The target is a Sushi domain of mouse complement receptor type 2.

Target sequence: ILCPPPPPVRNGSHTGSFSENVPYGSTVTYTCDPSPEKGVSFTLIGEKTINCTTGSQKTGIWSGPAPYCVL

Starting antibody Fv, numbered sequentially along each chain: VH: QVQLVQSGAEVKKPGASVKVSCKASGYTFTEYYMNWVRQAPRQGLEWMGMILIIVDYIRYAQKFKDRVTMTRDTSTSTVYMELSSLRSEDTAVYYCARDNTQTQEQGLDYWGQGTLVTVSS VL: DIVMTQTPLSLSVTPGQPASISCRSSESLVNKNGANWLYWYLHKPGQPPQLLIYLASNRFSGVPDRFSGSGSGTDFTLKISRVEAEDVGVYYCMQNRTDRLTFGGGTKVEIK

Co-folded model of the target and the binder:
């Protein structure tokens, strides 16, 4: 059972692959980029970590959406 | 089905302000960015700014940052763009566009019908 | 802000012939995960812009397979294998790698 590649996050990245399906039970962790503006940091809003769970008999789904990285 | 319906055409004099609305339906309004893009006659597409609805996070294009204000009303699923101190160069069609990047990775996938704003003396 | 430069500014194409449009960005559009945050749009007068290609190379739903995108980093290409009358309009590349989206200057495609 495989999940699709993890959803992307604007102004950030995750520990998984952009293009490869991910096994059931795997976890993916999101990190926001360094801010280009001085004195301001990106804040992660939402779940920092999601995991590949079961959706249907043959497909996995991610436990939730990607978070947001905002200033 | 996703729909973005904008307010009607406007005619303004230089120095005035205009506020264009964009009402969304057919999807979960709070989960997406909404963008505003304009096109002046014989000019290219020009991004004006965007708002992430769920937290009211706003980014403006540098060119417009001192004259544009974007707001949203989650109770009516509507985004507004207000442009002040209008000039003849602001005559353009203004579009709202949903940003699908963080859900389906597809960028600006649905666009409003456009609102013509004409600025003339 | 990331500057997007398109060439050529216009193309006049015999029906059934190929067309190729280049887009160059002032900064890499690849994120840490390897995705190229580059998009192609077609804008016909009287209509909203329509999405053609997302993430540099993926066709949006309903887009004919004569449209293809390629490239990585700072250099991207849109190709139309056989131009048809309905393909007339202005093509734009766009990046959303940052919170300040920018479009290329556009490439007008005409039938001659």
């Amino acid at each position: 059972i495989l999940c699709p590649p993890p959803p992307p996050v604007r102004n950030g990245s995750h520990t998984g692959s952009f293009s490869e399906n991910v096994p059931y039970g795997s976890t993916v962790t999101y990190t926001c980029d360094p801010s280009p503006e001085k004195g301001v940091s990106f804040t992660l809003i939402g779940e920092k970590t999601i995991n590949c769970t079961t959706g249907s008999q043959k497909t996995g789904i991610w436990s939730g959406p990607a978070p947001y990285c905002v200033l | 089905q996703v729909q973005l319906v904008q307010s009607g055409a406007e005619v303004k004099k230089p120095g005035a302000s205009v506020k264009v609305s964009c009402k969304a339906s057919g999807y979960t309004f709070t989960e997406y960015y909404m963008n505003w893009v304009r096109q002046a006659p014989r000019q290219g597409l020009e991004w004006m700014g965007m708002i992430l609805i769920i937290v009211d996070y706003i980014r403006y294009a540098q060119k417009f940052k001192d004259r544009v204000t974007m707001t949203r009303d989650t109770s009516t699923s509507t985004v507004y763009m207000e442009l002040s101190s209008l000039r003849s160069e602001d005559t353009a069609v203004y579009y709202c566009a949903r940003d699908n990047t963080q859900t389906q990775e597809q960028g600006l996938d649905y666009w409003g019908q456009g609102t013509l704003v004409t600025v003339s003396s | 802000d990331i500057v997007m430069t398109q060439t050529p500014l216009s193309l006049s194409v015999t029906p059934g012939q190929p067309a190729s449009i280049s887009c160059r960005s002032s900064e890499s559009l690849v994120n840490k995960n390897g995705a190229n945050w580059l998009y192609w749009y077609l804008h016909k007068p009287g209509q909203p812009p329509q999405l053609l290609i997302y993430l540099a190379s993926n066709r949006f739903s309903g887009v004919p397979d004569r449209f293809s995108g390629s490239g990585s980093g700072t250099d991207f290409t849109l190709k139309i294998s056989r131009v048809e009358a309905e393909d007339v309009g202005v093509y734009y590349c766009m990046q959303n790698r940052t919170d300040r989206l920018t479009f290329g200057g556009g490439t007008k495609v005409e039938i001659k």

Every verdict on binding comes from a predicted interface, so structures and outcomes alike are computed, not measured.

## Mutant 1: VH Y57A

The model says VH Y57A leaves the interface about as strong as in the starting design. The tyrosine, in CDR-H2, lies against target V70 and L71, while alanine reaches only V70. VH R59 now meets L71, which may make up for the missing ring. The starting design remains the current lead.

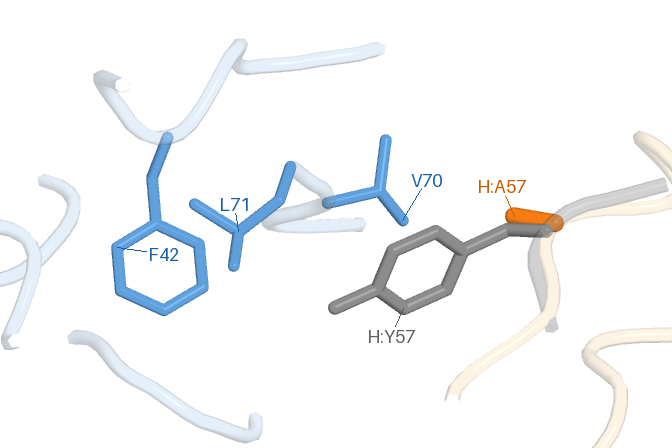
VH Y57A with target F42, V70 and L71, showing the old side chain in gray, the new one in orange and target residues in blue. The close-ups each come from a single predicted structure, whose polar contacts are dashed; only those that persist from model to model count as bonds in the text.

## Mutant 2: VH L52N and VL K32V

Judged against the current lead, VH L52N with VL K32V confers greatly diminished predicted binding. In the lead, the CDR-H2 leucine rests against target Y68, and the CDR-L1 lysine touches target S13 and forms a salt bridge with D33. The mutant cannot be placed reliably on the target, so its contacts are unknown, and neither change can be blamed alone.

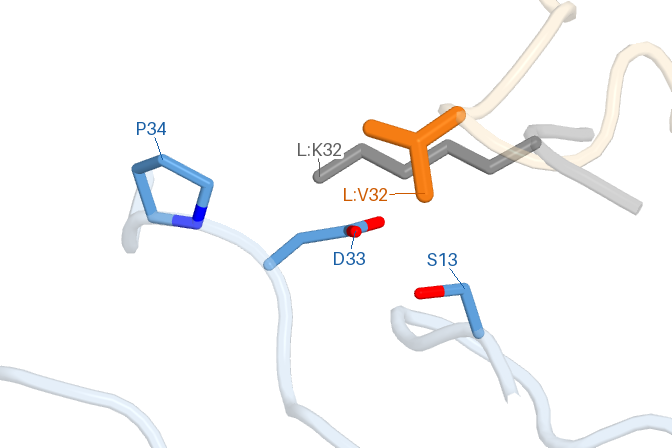
VL K32V with target S13, D33 and P34.

## Mutant 3: VH L52D

With VH L52D, the antibody is predicted to bind far more loosely. Again the model finds no trustworthy arrangement of the complex. Leucine offers a nonpolar surface to the ring of target Y68, and a short, charged side chain is probably costly to shield from water there.

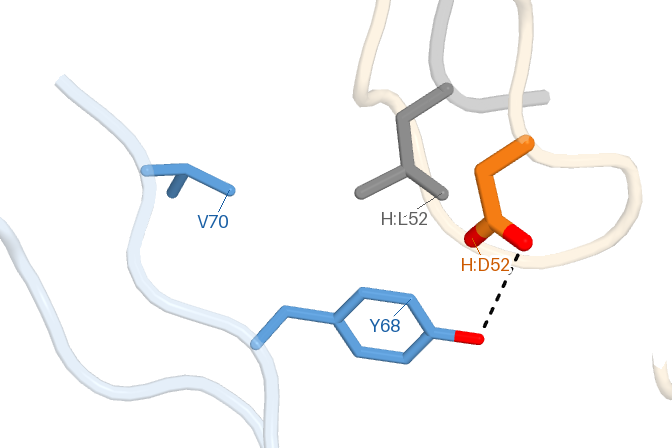
VH L52D with target Y68 and V70.

## Mutant 4: VH Y57A and R59G

Together, VH Y57A and R59G lower the predicted affinity. Alanine again keeps only target V70, and glycine gives up the salt bridge from CDR-H2 to target E37. VL N33 also loses its hydrogen bonds to the backbone of target H14 and G16. Since VH Y57A alone is tolerated, losing the arginine appears to be the cost, at least once the tyrosine is gone.

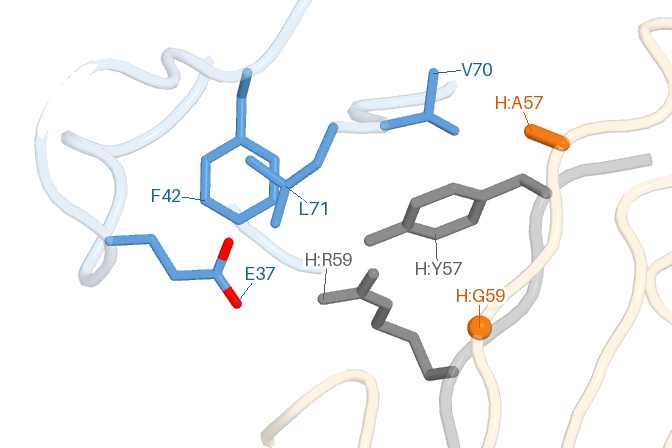
VH Y57A and R59G with target E37, F42, V70 and L71.

## Mutant 5: VH D99K and VL L55P

According to the model, VH D99K with VL L55P weakens the interface. In the current lead, the CDR-H3 aspartate pairs with target R10, while the CDR-L2 leucine has no consistent partner. Lysine could repel R10 and proline could distort its loop, but the modelled complex is too uncertain to show either effect.

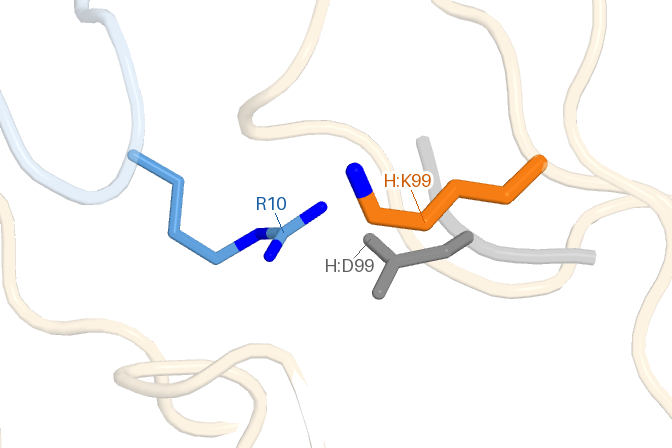
VH D99K with target R10.

## Mutant 6: VH Q102I

Compared with the current lead, VH Q102I makes little difference to predicted binding. This CDR-H3 glutamine touches target V9 and Y68 and hydrogen-bonds to the backbone of R10 and P67. Isoleucine keeps none of this, and the backbone bond from VH E31 to target Y68 also disappears. The contacts do not explain why these losses are tolerated. The change is not kept.

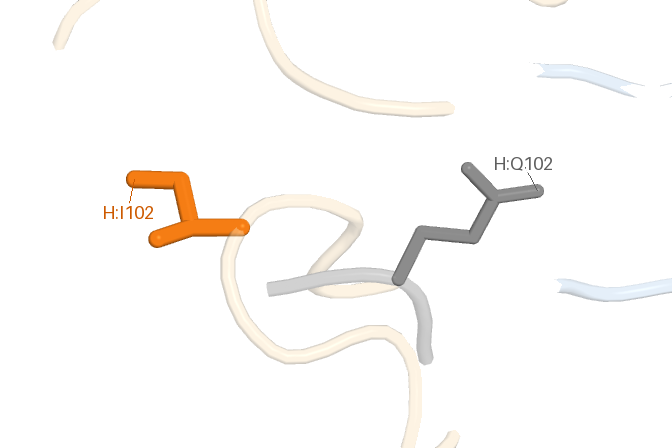
VH Q102I, with the old binder overlaid on the new pose and no target residue near enough to draw.

## Mutant 7: VH D99K

Carrying VH D99K alone, the antibody is expected to bind much more loosely, and no dependable binding geometry emerges. The likely reason is that a positive charge replaces the negative partner of target R10. This change is thus harmful by itself, though why the penalty is milder alongside VL L55P is unclear.

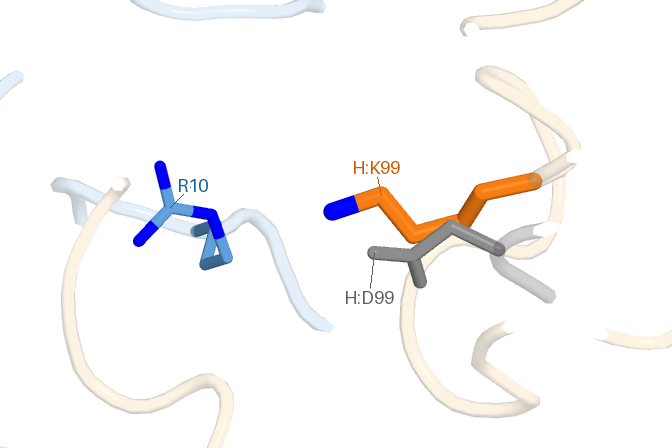
VH D99K with target R10.

## Mutant 8: VH Y57I and R59N

The effect of VH Y57I with R59N is to lower computed affinity. Isoleucine holds target V70 but not L71, and neutral asparagine does not replace the salt bridge to target E37. A new hydrogen bond from VH T101 to target R10 is not enough to compensate. As in mutant 4, shortening both CDR-H2 side chains seems to leave this patch poorly covered.

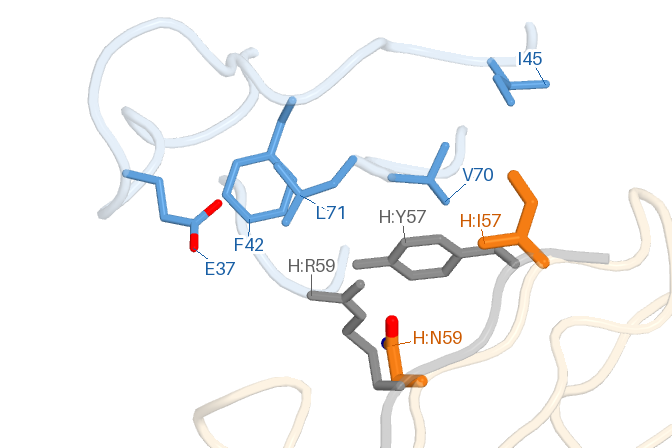
VH Y57I and R59N with target E37, F42, I45, V70 and L71.

## Mutant 9: VH E31D and L52Y

The model says VH E31D with L52Y leaves the strength of the interface about the same. In CDR-H1, aspartate only grazes target Y68, without the earlier backbone hydrogen bond, and the new tyrosine makes no lasting contact. Hydrogen bonds gained elsewhere may offset the losses: VH Q102 reaches target Y68, while VH Y57 and Q106 reach the backbone of target L71 and P8, respectively.

The leucine's contact is therefore dispensable in this setting, which suggests that mutant 3 suffers mainly from what aspartate introduces. The current lead stands.

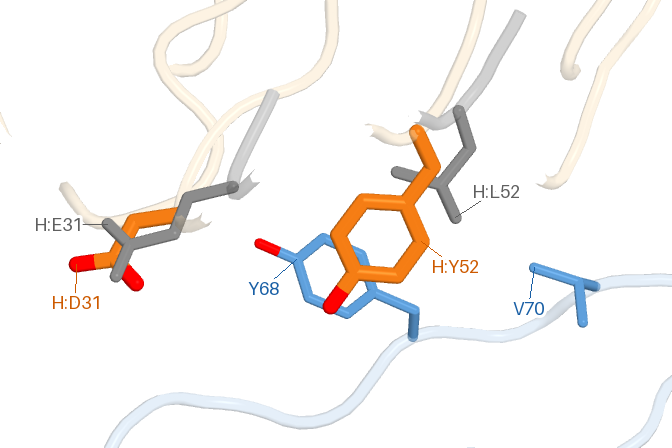
VH L52Y and E31D with target Y68 and V70.

## Mutant 10: VH Y33W and VL D99L

Relative to the current lead, VH Y33W with VL D99L confers diminished predicted binding. Either aromatic residue in CDR-H1 merely brushes target R10 and V70. In CDR-L3, leucine trades a hydrogen bond to target N11 for packing against R10, whose charge it cannot complement. VL N33 also loses its bonds to the target backbone. The lost polar contacts are a plausible cause, but neither change is tested alone.

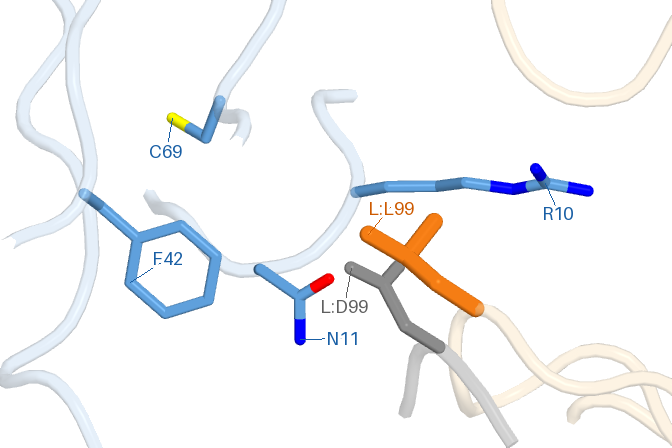
VL D99L with target R10, N11, F42 and C69.

## Mutant 11: VL A35W

With VL A35W, the antibody is predicted to bind far more tightly. The CDR-L1 alanine touches only target F18, whereas tryptophan spans P8, V9, H14 and F18. Its broad ring plausibly suits this largely nonpolar patch.

The antibody also shifts on the target. VH Q102 gains packing against target P65, a backbone-to-backbone hydrogen bond with A66 and a hydrogen bond to Y68, while VH D99 loses its salt bridge to target R10. The gain may thus reflect the new placement as well as the ring. This mutant becomes the current lead.

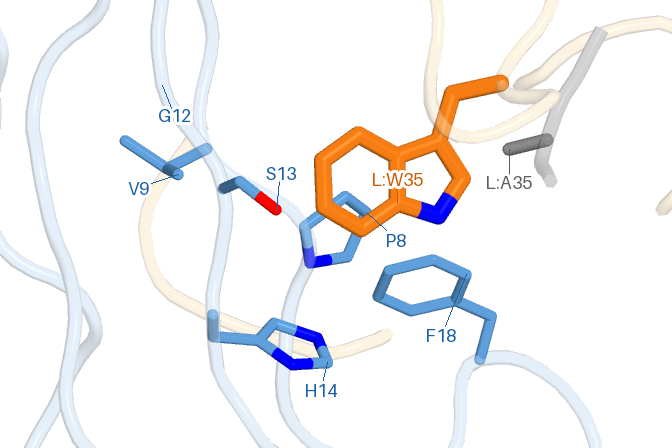
VL A35W with target P8, V9, G12, S13, H14 and F18.

## Mutant 12: VH Q102R and VL W37F

Adding VH Q102R and VL W37F raises the predicted affinity. Arginine preserves the glutamine's contacts and adds a hydrogen bond to the backbone of target A66. In CDR-L1, the smaller phenylalanine stays against target P8 and R10 but leaves V9. The salt bridge from VH D99 to target R10 returns, while that from VL K32 to target D33 breaks. Either change could be responsible, and both pass into the current lead.

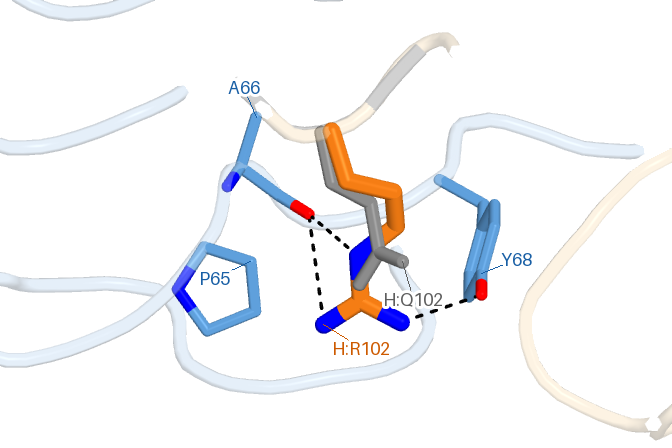
VH Q102R with target P65, A66 and Y68.

## Mutant 13: VL W35A and N96S

In the model, VL W35A with N96S strengthens the interface. The tryptophan by now lies against target P5, P8 and F18, and the restored alanine retains only P8. In CDR-L3, the asparagine's packing against target R10 gives way to a hydrogen bond from the serine's backbone. VL F37 also gains contact with target V9.

The large ring is evidently unnecessary in this combination, perhaps because the neighbouring residues now fit better around target R10. That does not show that removing it helps by itself. This mutant becomes the current lead.

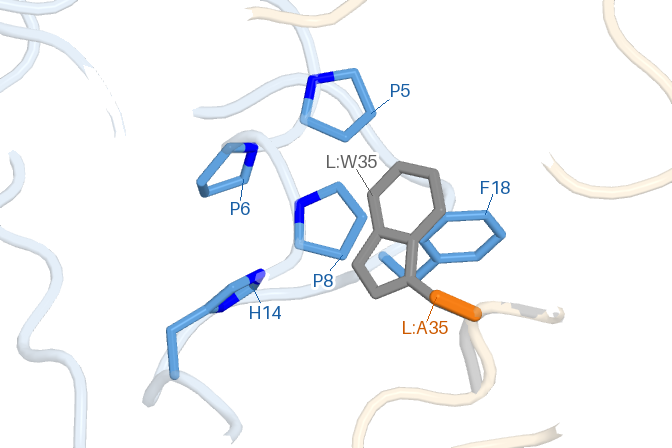
VL W35A with target P5, P6, P8, H14 and F18.

## Mutant 14: VH R102Q and T103S

Judged against the current lead, VH R102Q with T103S confers no clear change in predicted binding. Glutamine reproduces the arginine's packing and hydrogen bonds across target P65, A66 and Y68, and serine, like threonine, only skims target P7. A positive charge at VH 102 therefore seems inessential. Neither change is carried forward.

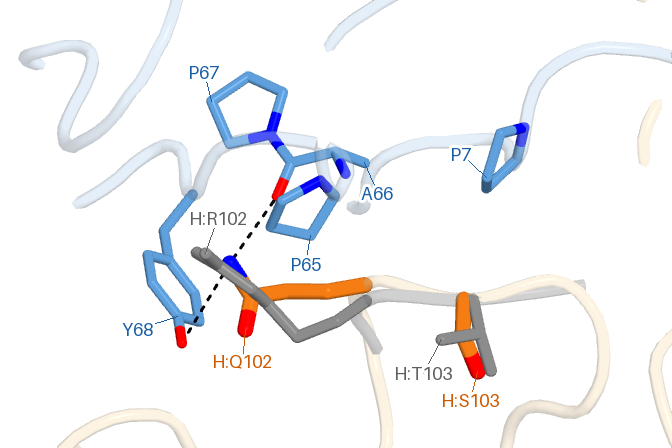
VH R102Q and T103S with target P7, P65, A66, P67 and Y68.

## Mutant 15: VH R59Y and T101S

With VH R59Y and T101S, the antibody is expected to bind more loosely. Both positions make only glancing contacts before and after, VH 59 near target L71 and VH 101, in CDR-H3, near target P8 and Y68. The cost may be indirect, since VH R102 loses its hydrogen bond to target Y68 and VL R97 its salt bridge to target D33. The two changes cannot be separated here.

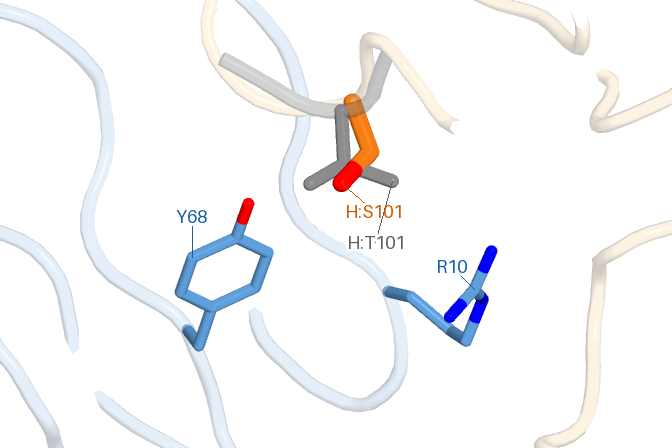
VH T101S with target R10 and Y68.

## Mutant 16: VH Y57M and R102Y

Introducing VH Y57M and R102Y lowers the modelled affinity. Methionine keeps target V70 but loses both packing and a hydrogen bond at L71. Tyrosine at VH 102 meets only target P65, giving up the bonds to A66 and Y68. VL D99 also parts from target R10 and N11. The loss of polar contacts at several sites probably accounts for the decline, and the current lead is retained.

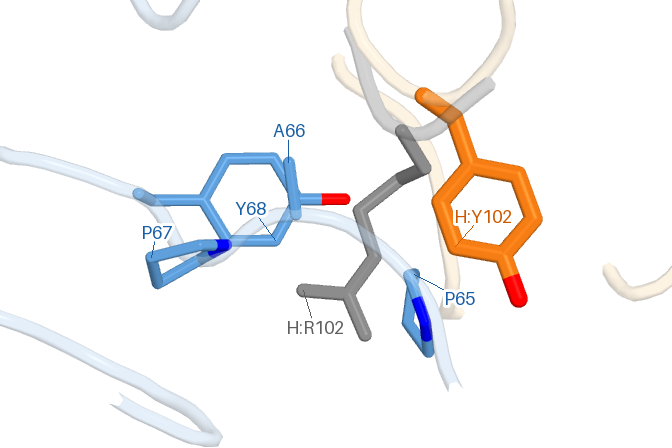
VH R102Y with target P65, A66, P67 and Y68.

## What the target wants from a binder

The best design in the series is mutant 13, which has a confidently modelled interface and is predicted to bind far better than the start. It differs from the start by VH Q102R, VL W37F and VL N96S.

Final sequence: VH: QVQLVQSGAEVKKPGASVKVSCKASGYTFTEYYMNWVRQAPRQGLEWMGMILIIVDYIRYAQKFKDRVTMTRDTSTSTVYMELSSLRSEDTAVYYCARDNTRTQEQGLDYWGQGTLVTVSS VL: DIVMTQTPLSLSVTPGQPASISCRSSESLVNKNGANFLYWYLHKPGQPPQLLIYLASNRFSGVPDRFSGSGSGTDFTLKISRVEAEDVGVYYCMQSRTDRLTFGGGTKVEIK

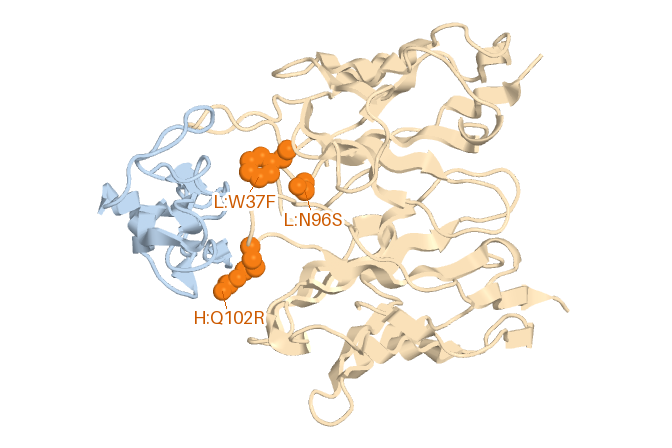
The whole final complex, with the target in pale blue, the binder in pale orange and the side chains that differ from the start as orange spheres.

The predictions favor acidic partners for target R10, supplied by VH D99 and VL D99, the latter also bonding to target N11. Beside them, VL S96 offers a backbone hydrogen bond to target R10, and the ring of VL F37 covers target P8 through R10. Tryptophan at VL 35 helps greatly in the starting background, but alanine suffices in the final combination. Nearby, the polar VL N31 and N33 bond to the target backbone at G12, H14 and G16, and VL R97 pairs with target D33.

Around target Y68, V70 and L71, the favored design presents nonpolar and aromatic side chains: VH Y33, L52 and Y57. At VH 102, its final placement suits a long side chain that can donate hydrogen bonds, either arginine or glutamine, facing target A66 and Y68.

The predictions argue most clearly against lysine at VH 99 and aspartate at VH 52. With less certainty, because the changes come in pairs, they also disfavor asparagine at VH 52, leucine at VL 99, tyrosine at VH 102 and the replacement of VH R59.